How does a small protein grip a surface that mixes exposed leucines and isoleucines with charged arginines and stretches of backbone? Greasy side chains favor burial, while polar groups give up water only at a cost. That is the problem posed by this site on an SCP-2 sterol transfer family protein from Micromonospora.

The target sequence: MTATSAFFDRLTVAGQDPRFSKVCGSVRFDIRDGDHLDQWLLDIDHGRMRVTRSGAPATTVIMVSARVADAMARGEVNGLAAITRGEILVDGDLGLALRIGRLFPREPEPPEHGGRDDGRDAARNDGPDGGG

The starting binder, a three-helix miniprotein: SINERQIERLVPAVLNFVYEIAKKKGDTSEKGVIKVLDEYLKNNLSKKYKKDIKKLRRLALKNIKKFLEAQ

Predicted structure:
């Protein structure tokens, strides 16, 4: 079982997410691993989450490699950064894609509380706290 | 290129996303929206992608006045 498939299984078990109570739409994940294309369709209906293995049209299509998808599912790759860098291509509703980012685990916060020694990866930056 | 087209689409999507958060916080002034943008980008910043996030921030700031006028 890949981290990607485990992520979608968790969404299916949860069945709904109240943070999406005002959201209706669909996101298809087109996940490439060499010549293989693995497609997952997430349907959201007023917070209800349904995941199927489907190539049907969707409001938003997220195109990503299997490696990057697994890293995202493990919280090791930030989705916004990956989109900005072109490691993820998004067709359709980018706003929905940004909202979906909340379903993925966050990167663990590194220990930052020793001050400026090496806090580059900390949730608080080493400049003004208002950054990002 | 495809990435440049995506960045062009991403900037207004990010501004709209952070604008809605700023609206919930009760401050949709330029300074208020910039504050939310910076918190959002900080929470999504990783060492590997810092350069790309800084580029996104620069482009968002370049477009923020025009975006706010359209609201």
């Amino acid at each position: 079982m890949t981290a990607t498939s485990a992520f979608f299984d968790r969404l299916t078990v949860a069945g709904q997410d109240p943070r999406f109570s005002k959201v209706c739409g669909s996101v298809r994940f087109d996940i490439r691993d060499g010549d293989h294309l693995d497609q997952w369709l997430l349907d959201i209906d007023h917070g209800r989450m349904r995941v199927t293995r489907s190539g049907a049209p969707a409001t938003t299509v997220i195109m990503v490699s299997a490696r990057v998808a697994d890293a995202m599912a493990r919280g090791e790759v930030n989705g916004l950064a990956a989109i900005t860098r072109g490691e993820i291509l998004v067709d359709g509703d980018l706003g929905l894609a940004l909202r979906i980012g909340r379903l993925f685990p966050r990167e663990p916060e590194p220990p930052e509380h020793g001050g400026r020694d090496d806090g580059r990866d900390a949730a608080r930056n080493d400049g003004p706290d208002g950054g990002g | 290129s495809i990435n440049e087209r995506q960045i062009e689409r991403l900037v207004p999507a990010v501004l709209n996303f952070v604008y809605e958060i700023a609206k919930k916080k009760g401050d949709t002034s330029e300074k208020g929206v910039i504050k939310v943008l910076d918190e959002y980008l900080k929470n999504n910043l990783s060492k590997k992608y810092k350069k790309d996030i800084k580029k996104l921030r620069r482009l968002a700031l370049k477009n923020i006045k025009k975006f706010l006028e359209a609201q």

The binder has 71 residues, so every higher number below belongs to the target. All structures and binding outcomes here are computed predictions, and none has been measured. Each trial alters the parent sequence, meaning the best design up to that point.

## Trial 1: positions 3, 6, 42 and 47

What is the predicted effect of N3→L/Q6→Y/K42→N/K47→H on binding? Decline, and a large one. The variant cannot be placed reliably on the target. In the parent's first helix, N3 hydrogen-bonds to the target backbone at G86, and Q6 does so at I83, I88 and V90, while neither lysine has a steady contact. Losing the Q6 amide is a plausible cause, but the changes cannot be separated.

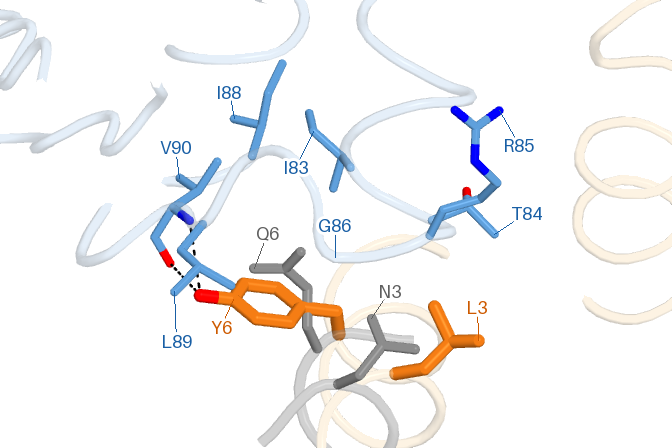
Q6→Y and N3→L beside target residues I83, G86, I88 and V90, with old side chains gray, new ones orange and the target's blue. Here and below, any dashes link polar atoms that lie close in one sampled model; the discussion ignores those that don't recur across predictions.

## Trial 2: position 44

True or false: N44→E strengthens predicted binding. True, it improves. This second-helix residue keeps its backbone hydrogen bond to target N78, but gives up its other contacts with N78 and L80. An acid may suit the arginine-rich surroundings, though the contacts themselves do not explain the gain. E44 joins the parent sequence.

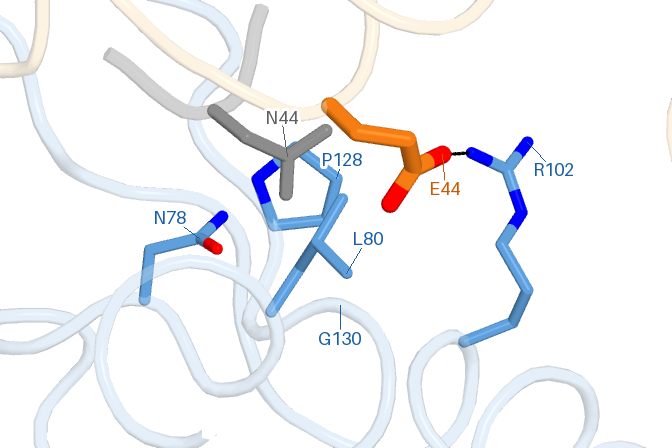
N44→E with target N78, L80 and R102.

## Trial 3: positions 6, 10, 13 and 49

Is modelled binding better after Q6→F/L10→I/A13→G/Y49→W, or not? Not; it's worse. F6 cannot make glutamine's hydrogen bonds, I10 keeps I83 but loses L80 and L94, and G13 only grazes L94. In the loop, W49 touches more of the target but forfeits a hydrogen bond to the N78 backbone. The binder shifts, and no single change can be blamed.

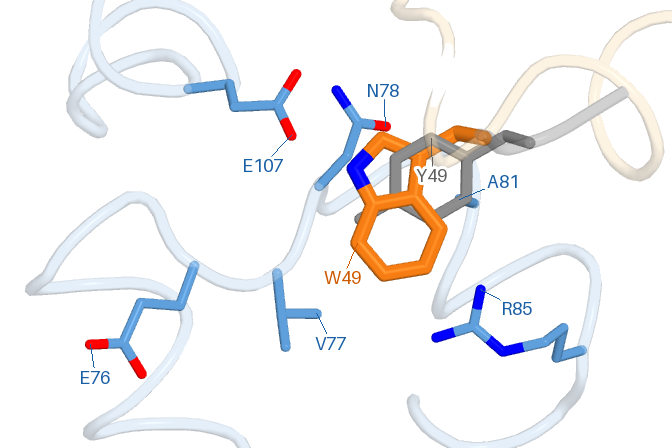
Y49→W with target V77, N78, A81 and R85.

## Trial 4: position 9

What verdict describes predicted binding after R9→N? Decline, by a wide margin. From the first helix, R9 lies along target L94 and hydrogen-bonds to the backbone of V90 and G92. Asparagine loses those bonds and scarcely reaches L94, and the binder moves. Arginine's length and hydrogen-bond donors both seem to matter.

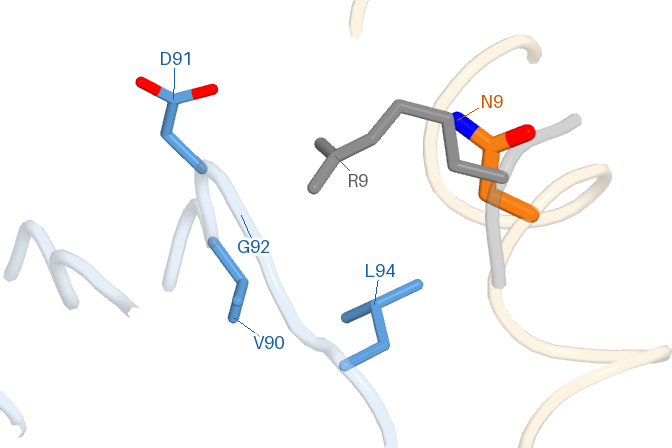
R9→N with target V90, G92 and L94.

## Trial 5: position 52

True or false: D52→E is expected to tighten binding. True. Either acid, on the third helix, rests against target A81, T84 and R85 and forms a salt bridge with R85. Since the partners are the same, we can only guess that the extra methylene allows a more comfortable geometry. E52 is carried forward.

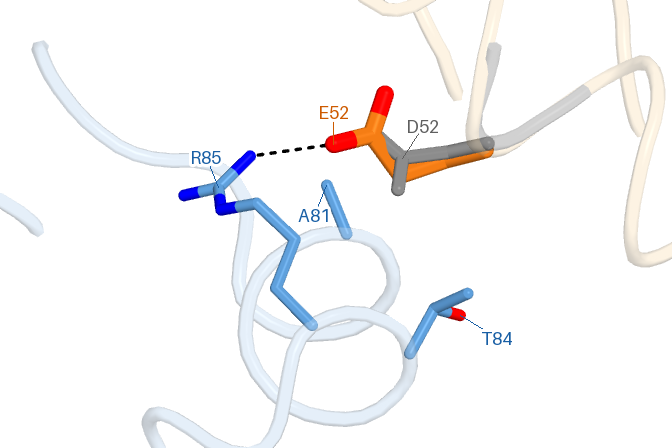
D52→E with target A81, T84 and R85.

## Trial 6: position 44

Does E44→Q improve predicted binding, or not? No, it's far worse. In this parent, the backbone of E44 hydrogen-bonds to target N78 and R106. Q44 still touches L80 but replaces those links with a side-chain bond to N78. Losing the backbone attachment may be what makes so small a change costly.

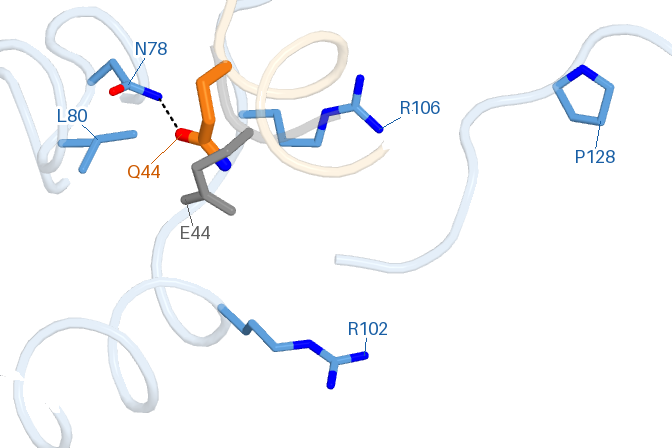
E44→Q with target N78, L80 and R106.

## Trial 7: position 24

Give the computed effect of K24→Q. Improvement. Neither side chain at this first-helix position touches the target steadily, although binder F17 now meets target R99. Removing a positive charge may help against a site bearing several arginines, but that is inference. Q24 enters the parent sequence.

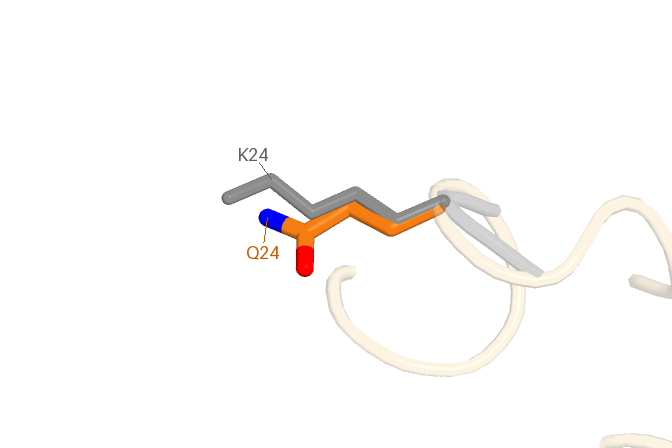
K24→Q, with the old binder laid onto the new pose and no target residue close enough to draw.

## Trial 8: positions 41, 49, 55 and 56

True or false: L41→I/Y49→Q/K55→L/L56→Q strengthens modelled binding. False; it gets much weaker. Positions 41 and 55 were marginal contacts already. Q49 loses the tyrosine's contacts with A81 and R85 and its bond to the N78 backbone, while Q56 gains a hydrogen bond to T84 but leaves L80. Binder E44 and L45 also leave L80, so poorer cover of that leucine may contribute.

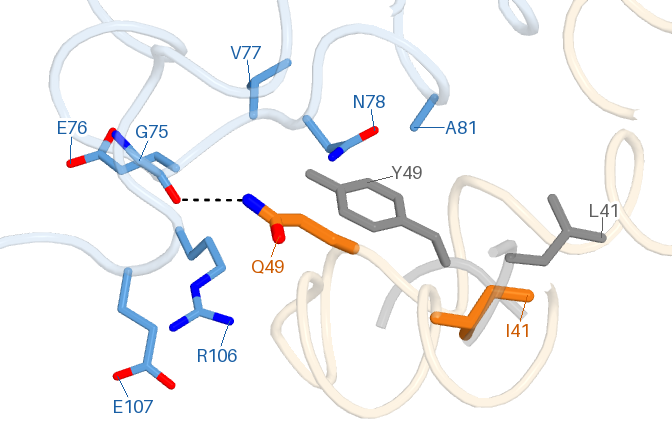
Y49→Q and L41→I with target V77, N78 and A81.

## Trial 9: position 44

With Q24 now in place, is predicted binding better after E44→Q, or not? Not; again it's far worse. Here E44 makes a salt bridge with target R106 as well as its backbone bond to N78. Neutral Q44 loses both, keeping only L80. The loss of the backbone bond is common to both glutamine trials.

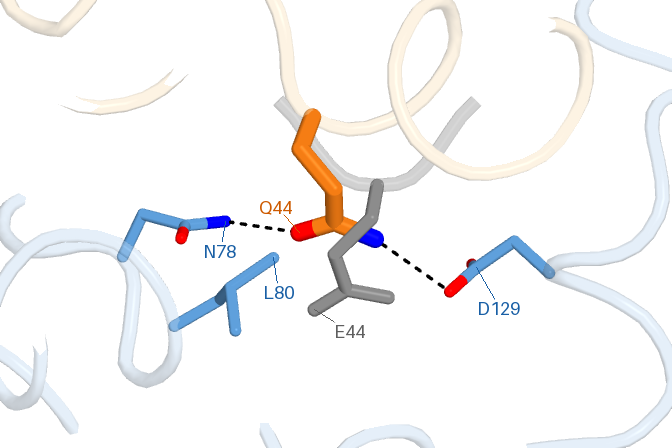
E44→Q with target N78 and L80, the old binder laid onto the new pose.

## Trial 10: positions 3, 17, 46 and 49

What is N3→L/F17→I/S46→G/Y49→H predicted to do to binding? Improve it. L3 trades a hydrogen bond at G86 for contact with R85, I17 reaches L98 as well as R99, and G46 drops only faint contacts. H49 gives up the bond to the N78 backbone but hydrogen-bonds to R85 and E107, as suits a ring that can both donate and accept. The credit belongs to the set, and all four changes are kept.

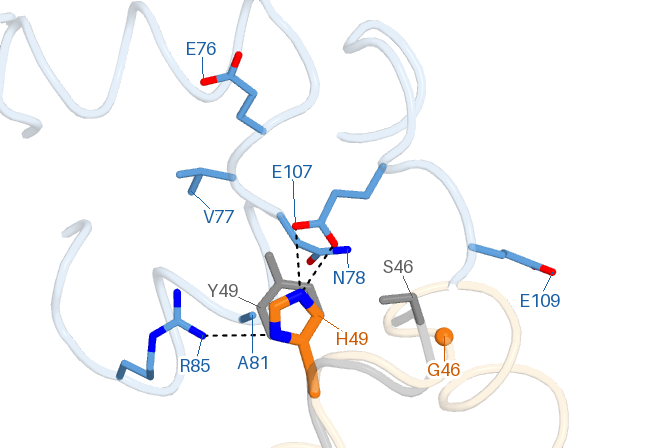
Y49→H and S46→G with target N78, A81, R85 and E107.

## Trial 11: position 44

True or false: E44→Y strengthens predicted binding. False; it is essentially unchanged. Y44 retains the backbone bond to target N78, touches L80 and L98, and hydrogen-bonds to the L98 backbone. A negative charge is therefore not indispensable, perhaps because these new contacts compensate. The parent keeps E44.

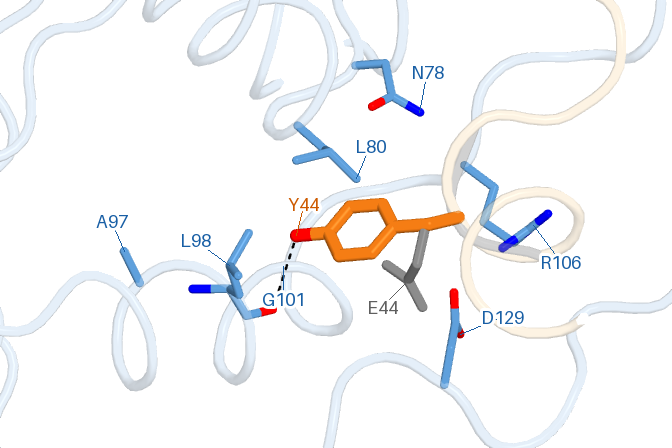
E44→Y with target N78, L80 and L98.

## Trial 12: positions 13, 17, 40 and 45

Is binding expected to be better after A13→I/I17→T/Y40→A/L45→F, or not? Not. It's much worse. I13 adds L98 to its contacts and F45 adds N78, but T17 and A40 have no steady hold on the target. Binder L10 loses I83 and T84, and E44 loses its backbone bond to N78. The bulkier residues may unseat their neighbors, though none is tested alone.

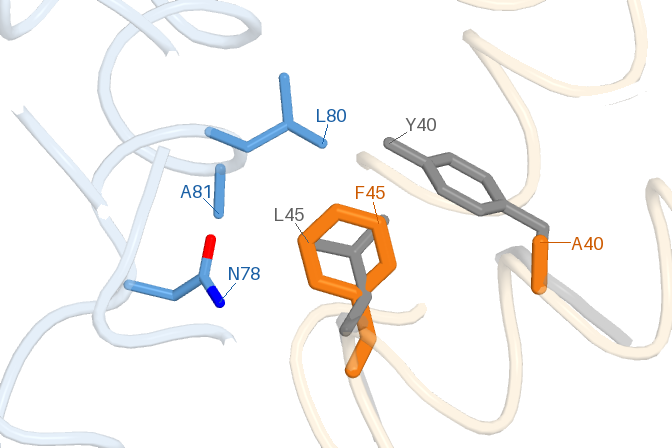
L45→F and Y40→A with target N78, L80 and A81, the old binder laid onto the new pose.

## Trial 13: position 56

Name the modelled binding consequence of L56→I. None. On the third helix, leucine touches target L80 and T84, and isoleucine only L80. Greasy cover for L80 seems to be the more important job. L56 stays.

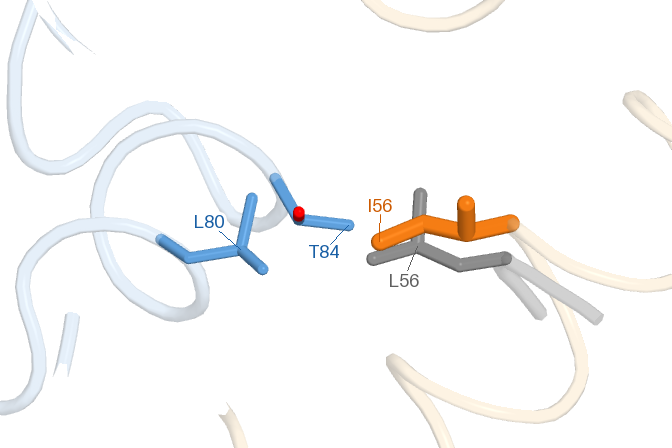
L56→I with target L80 and T84.

## Trial 14: position 10

True or false: L10→I strengthens computed binding. False; it weakens. L10 sits in the middle of the first helix's binding face, among target L80, I83, T84, L94 and L98. Its isomer reaches only I83 and L94, and binder R9 slips off L94. Branching nearer the backbone apparently fits this hollow less well.

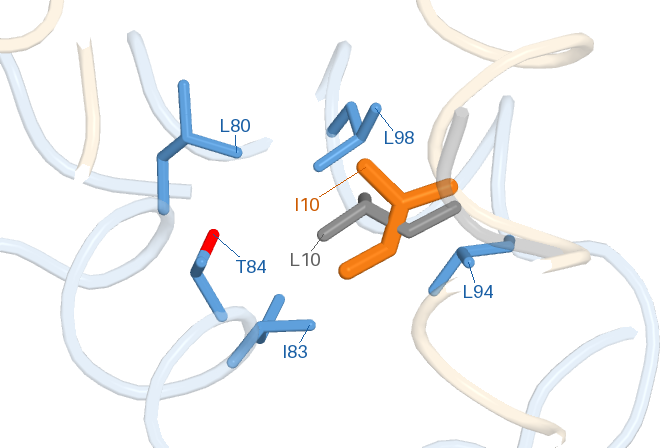
L10→I with target L80, I83, T84, L94 and L98.

## Trial 15: position 3

Is predicted binding better after L3→V, or not? Not better; about the same. Leucine leans on target R85, and the shorter valine on neighboring G86. This edge of the interface appears to accept either, and L3 remains.

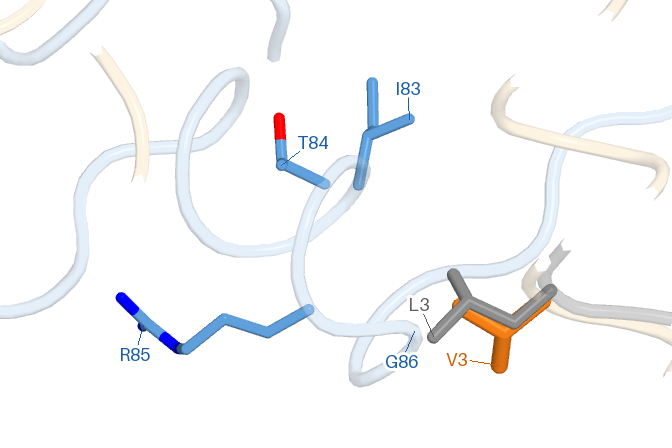
L3→V with target R85 and G86.

## Trial 16: positions 13, 17, 45 and 56

What verdict fits the prediction for A13→V/I17→R/L45→Q/L56→N? Decline, and a steep one. No dependable bound arrangement emerges. In the parent, these residues cover target L94, L98, L80 and A81. Three become polar, and R17 would bring a positive charge toward R99. Lost hydrophobic contact and repulsion are both plausible, but cannot be told apart.

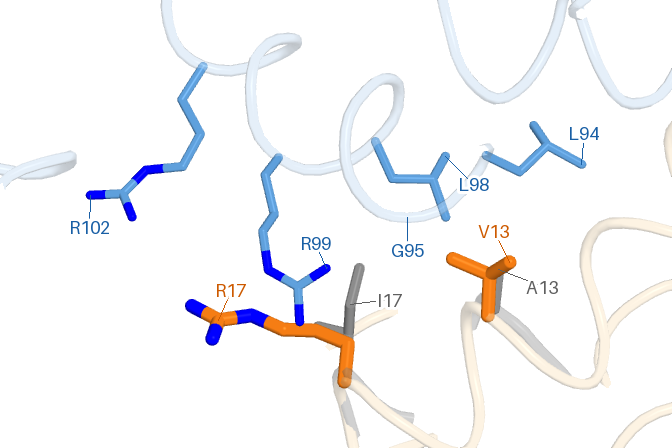
I17→R and A13→V with target L94, L98 and R99, the variant laid onto the earlier design's pose.

## Trial 17: position 43

True or false: N43→K is predicted to strengthen binding. False; it is essentially unchanged. This second-helix residue hydrogen-bonds to target R106 through its backbone, and lysine does likewise. Its charge comes close to R102 without evident cost, perhaps because the flexible side chain stays in water. N43 is retained.

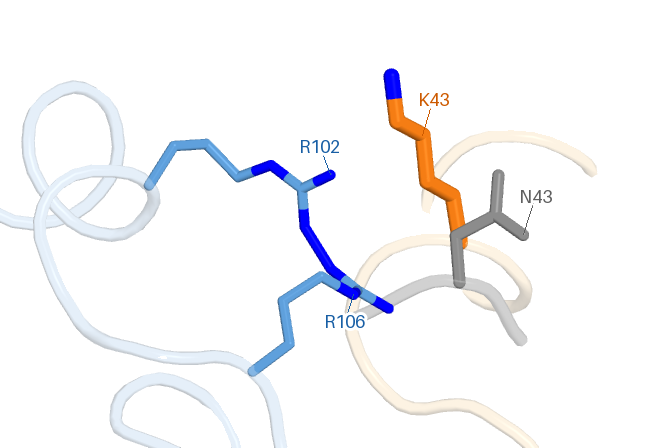
N43→K with target R102 and R106.

## Trial 18: position 43

Is modelled binding better after N43→A, or not? Not better; about level. Alanine only brushes P128 and D129 in the target's tail, and the backbone bond to R106 is no longer seen. Neither that bond nor the side chain seems to contribute much, so the parent stands.

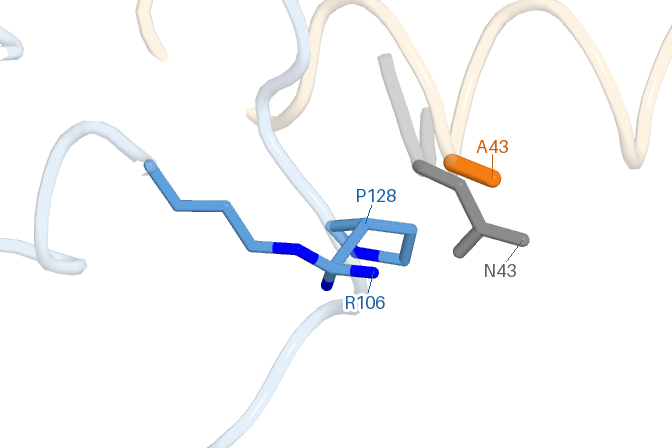
N43→A with target R106 and P128.

## Trial 19: position 10

What is the expected effect of L10→Y? Decline. Tyrosine keeps target I83 and L94 and gains a hydrogen bond to the V90 backbone, but leaves L80, T84 and L98. Binder Q6 also loses its hold on I83. As with isoleucine, the shape appears to fit less well than leucine's.

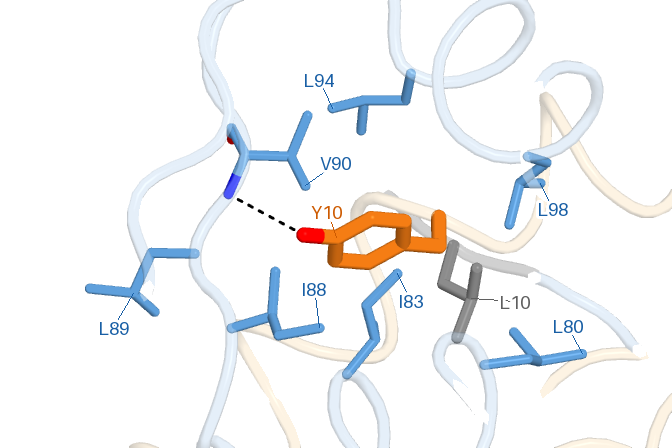
L10→Y with target L80, I83, V90, L94 and L98.

## What the target asks for

The best design overall comes from trial 10 and carries N3→L/F17→I/K24→Q/N44→E/S46→G/Y49→H/D52→E. It is predicted to bind far better than the start, with a confidently modelled interface.

Its sequence: SILERQIERLVPAVLNIVYEIAKQKGDTSEKGVIKVLDEYLKNELGKKHKKEIKKLRRLALKNIKKFLEAQ

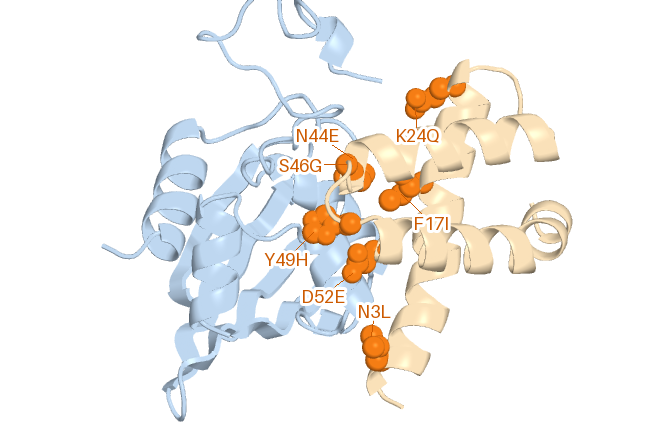
The final complex, with the target pale blue, the binder pale orange and side chains that differ from the start as orange spheres.

So what do the predictions favor? At the center, they favor leucine at binder position 10, with A13, I17, L45 and leucine or isoleucine at 56 covering the target's hydrophobic patch of L80, I83, L94 and L98. Beside it, R9 and Q6 supply hydrogen bonds to the target backbone between I83 and G92. The evidence is direct for L10 and R9, whereas Q6, A13, I17 and L45 were only changed in groups.

Around the rim, the predictions favor glutamate at 52 against R85, glutamate or tyrosine at 44 with the backbone bond to N78 intact, and glutamine over lysine at 24. H49 links R85 and E107 as part of a favorable set. Positions 3 and 43 leave some freedom.

They disfavor shortening R9 to asparagine, placing glutamine at 44, swapping L10 for isoleucine or tyrosine, and making several residues over the hydrophobic patch polar at once.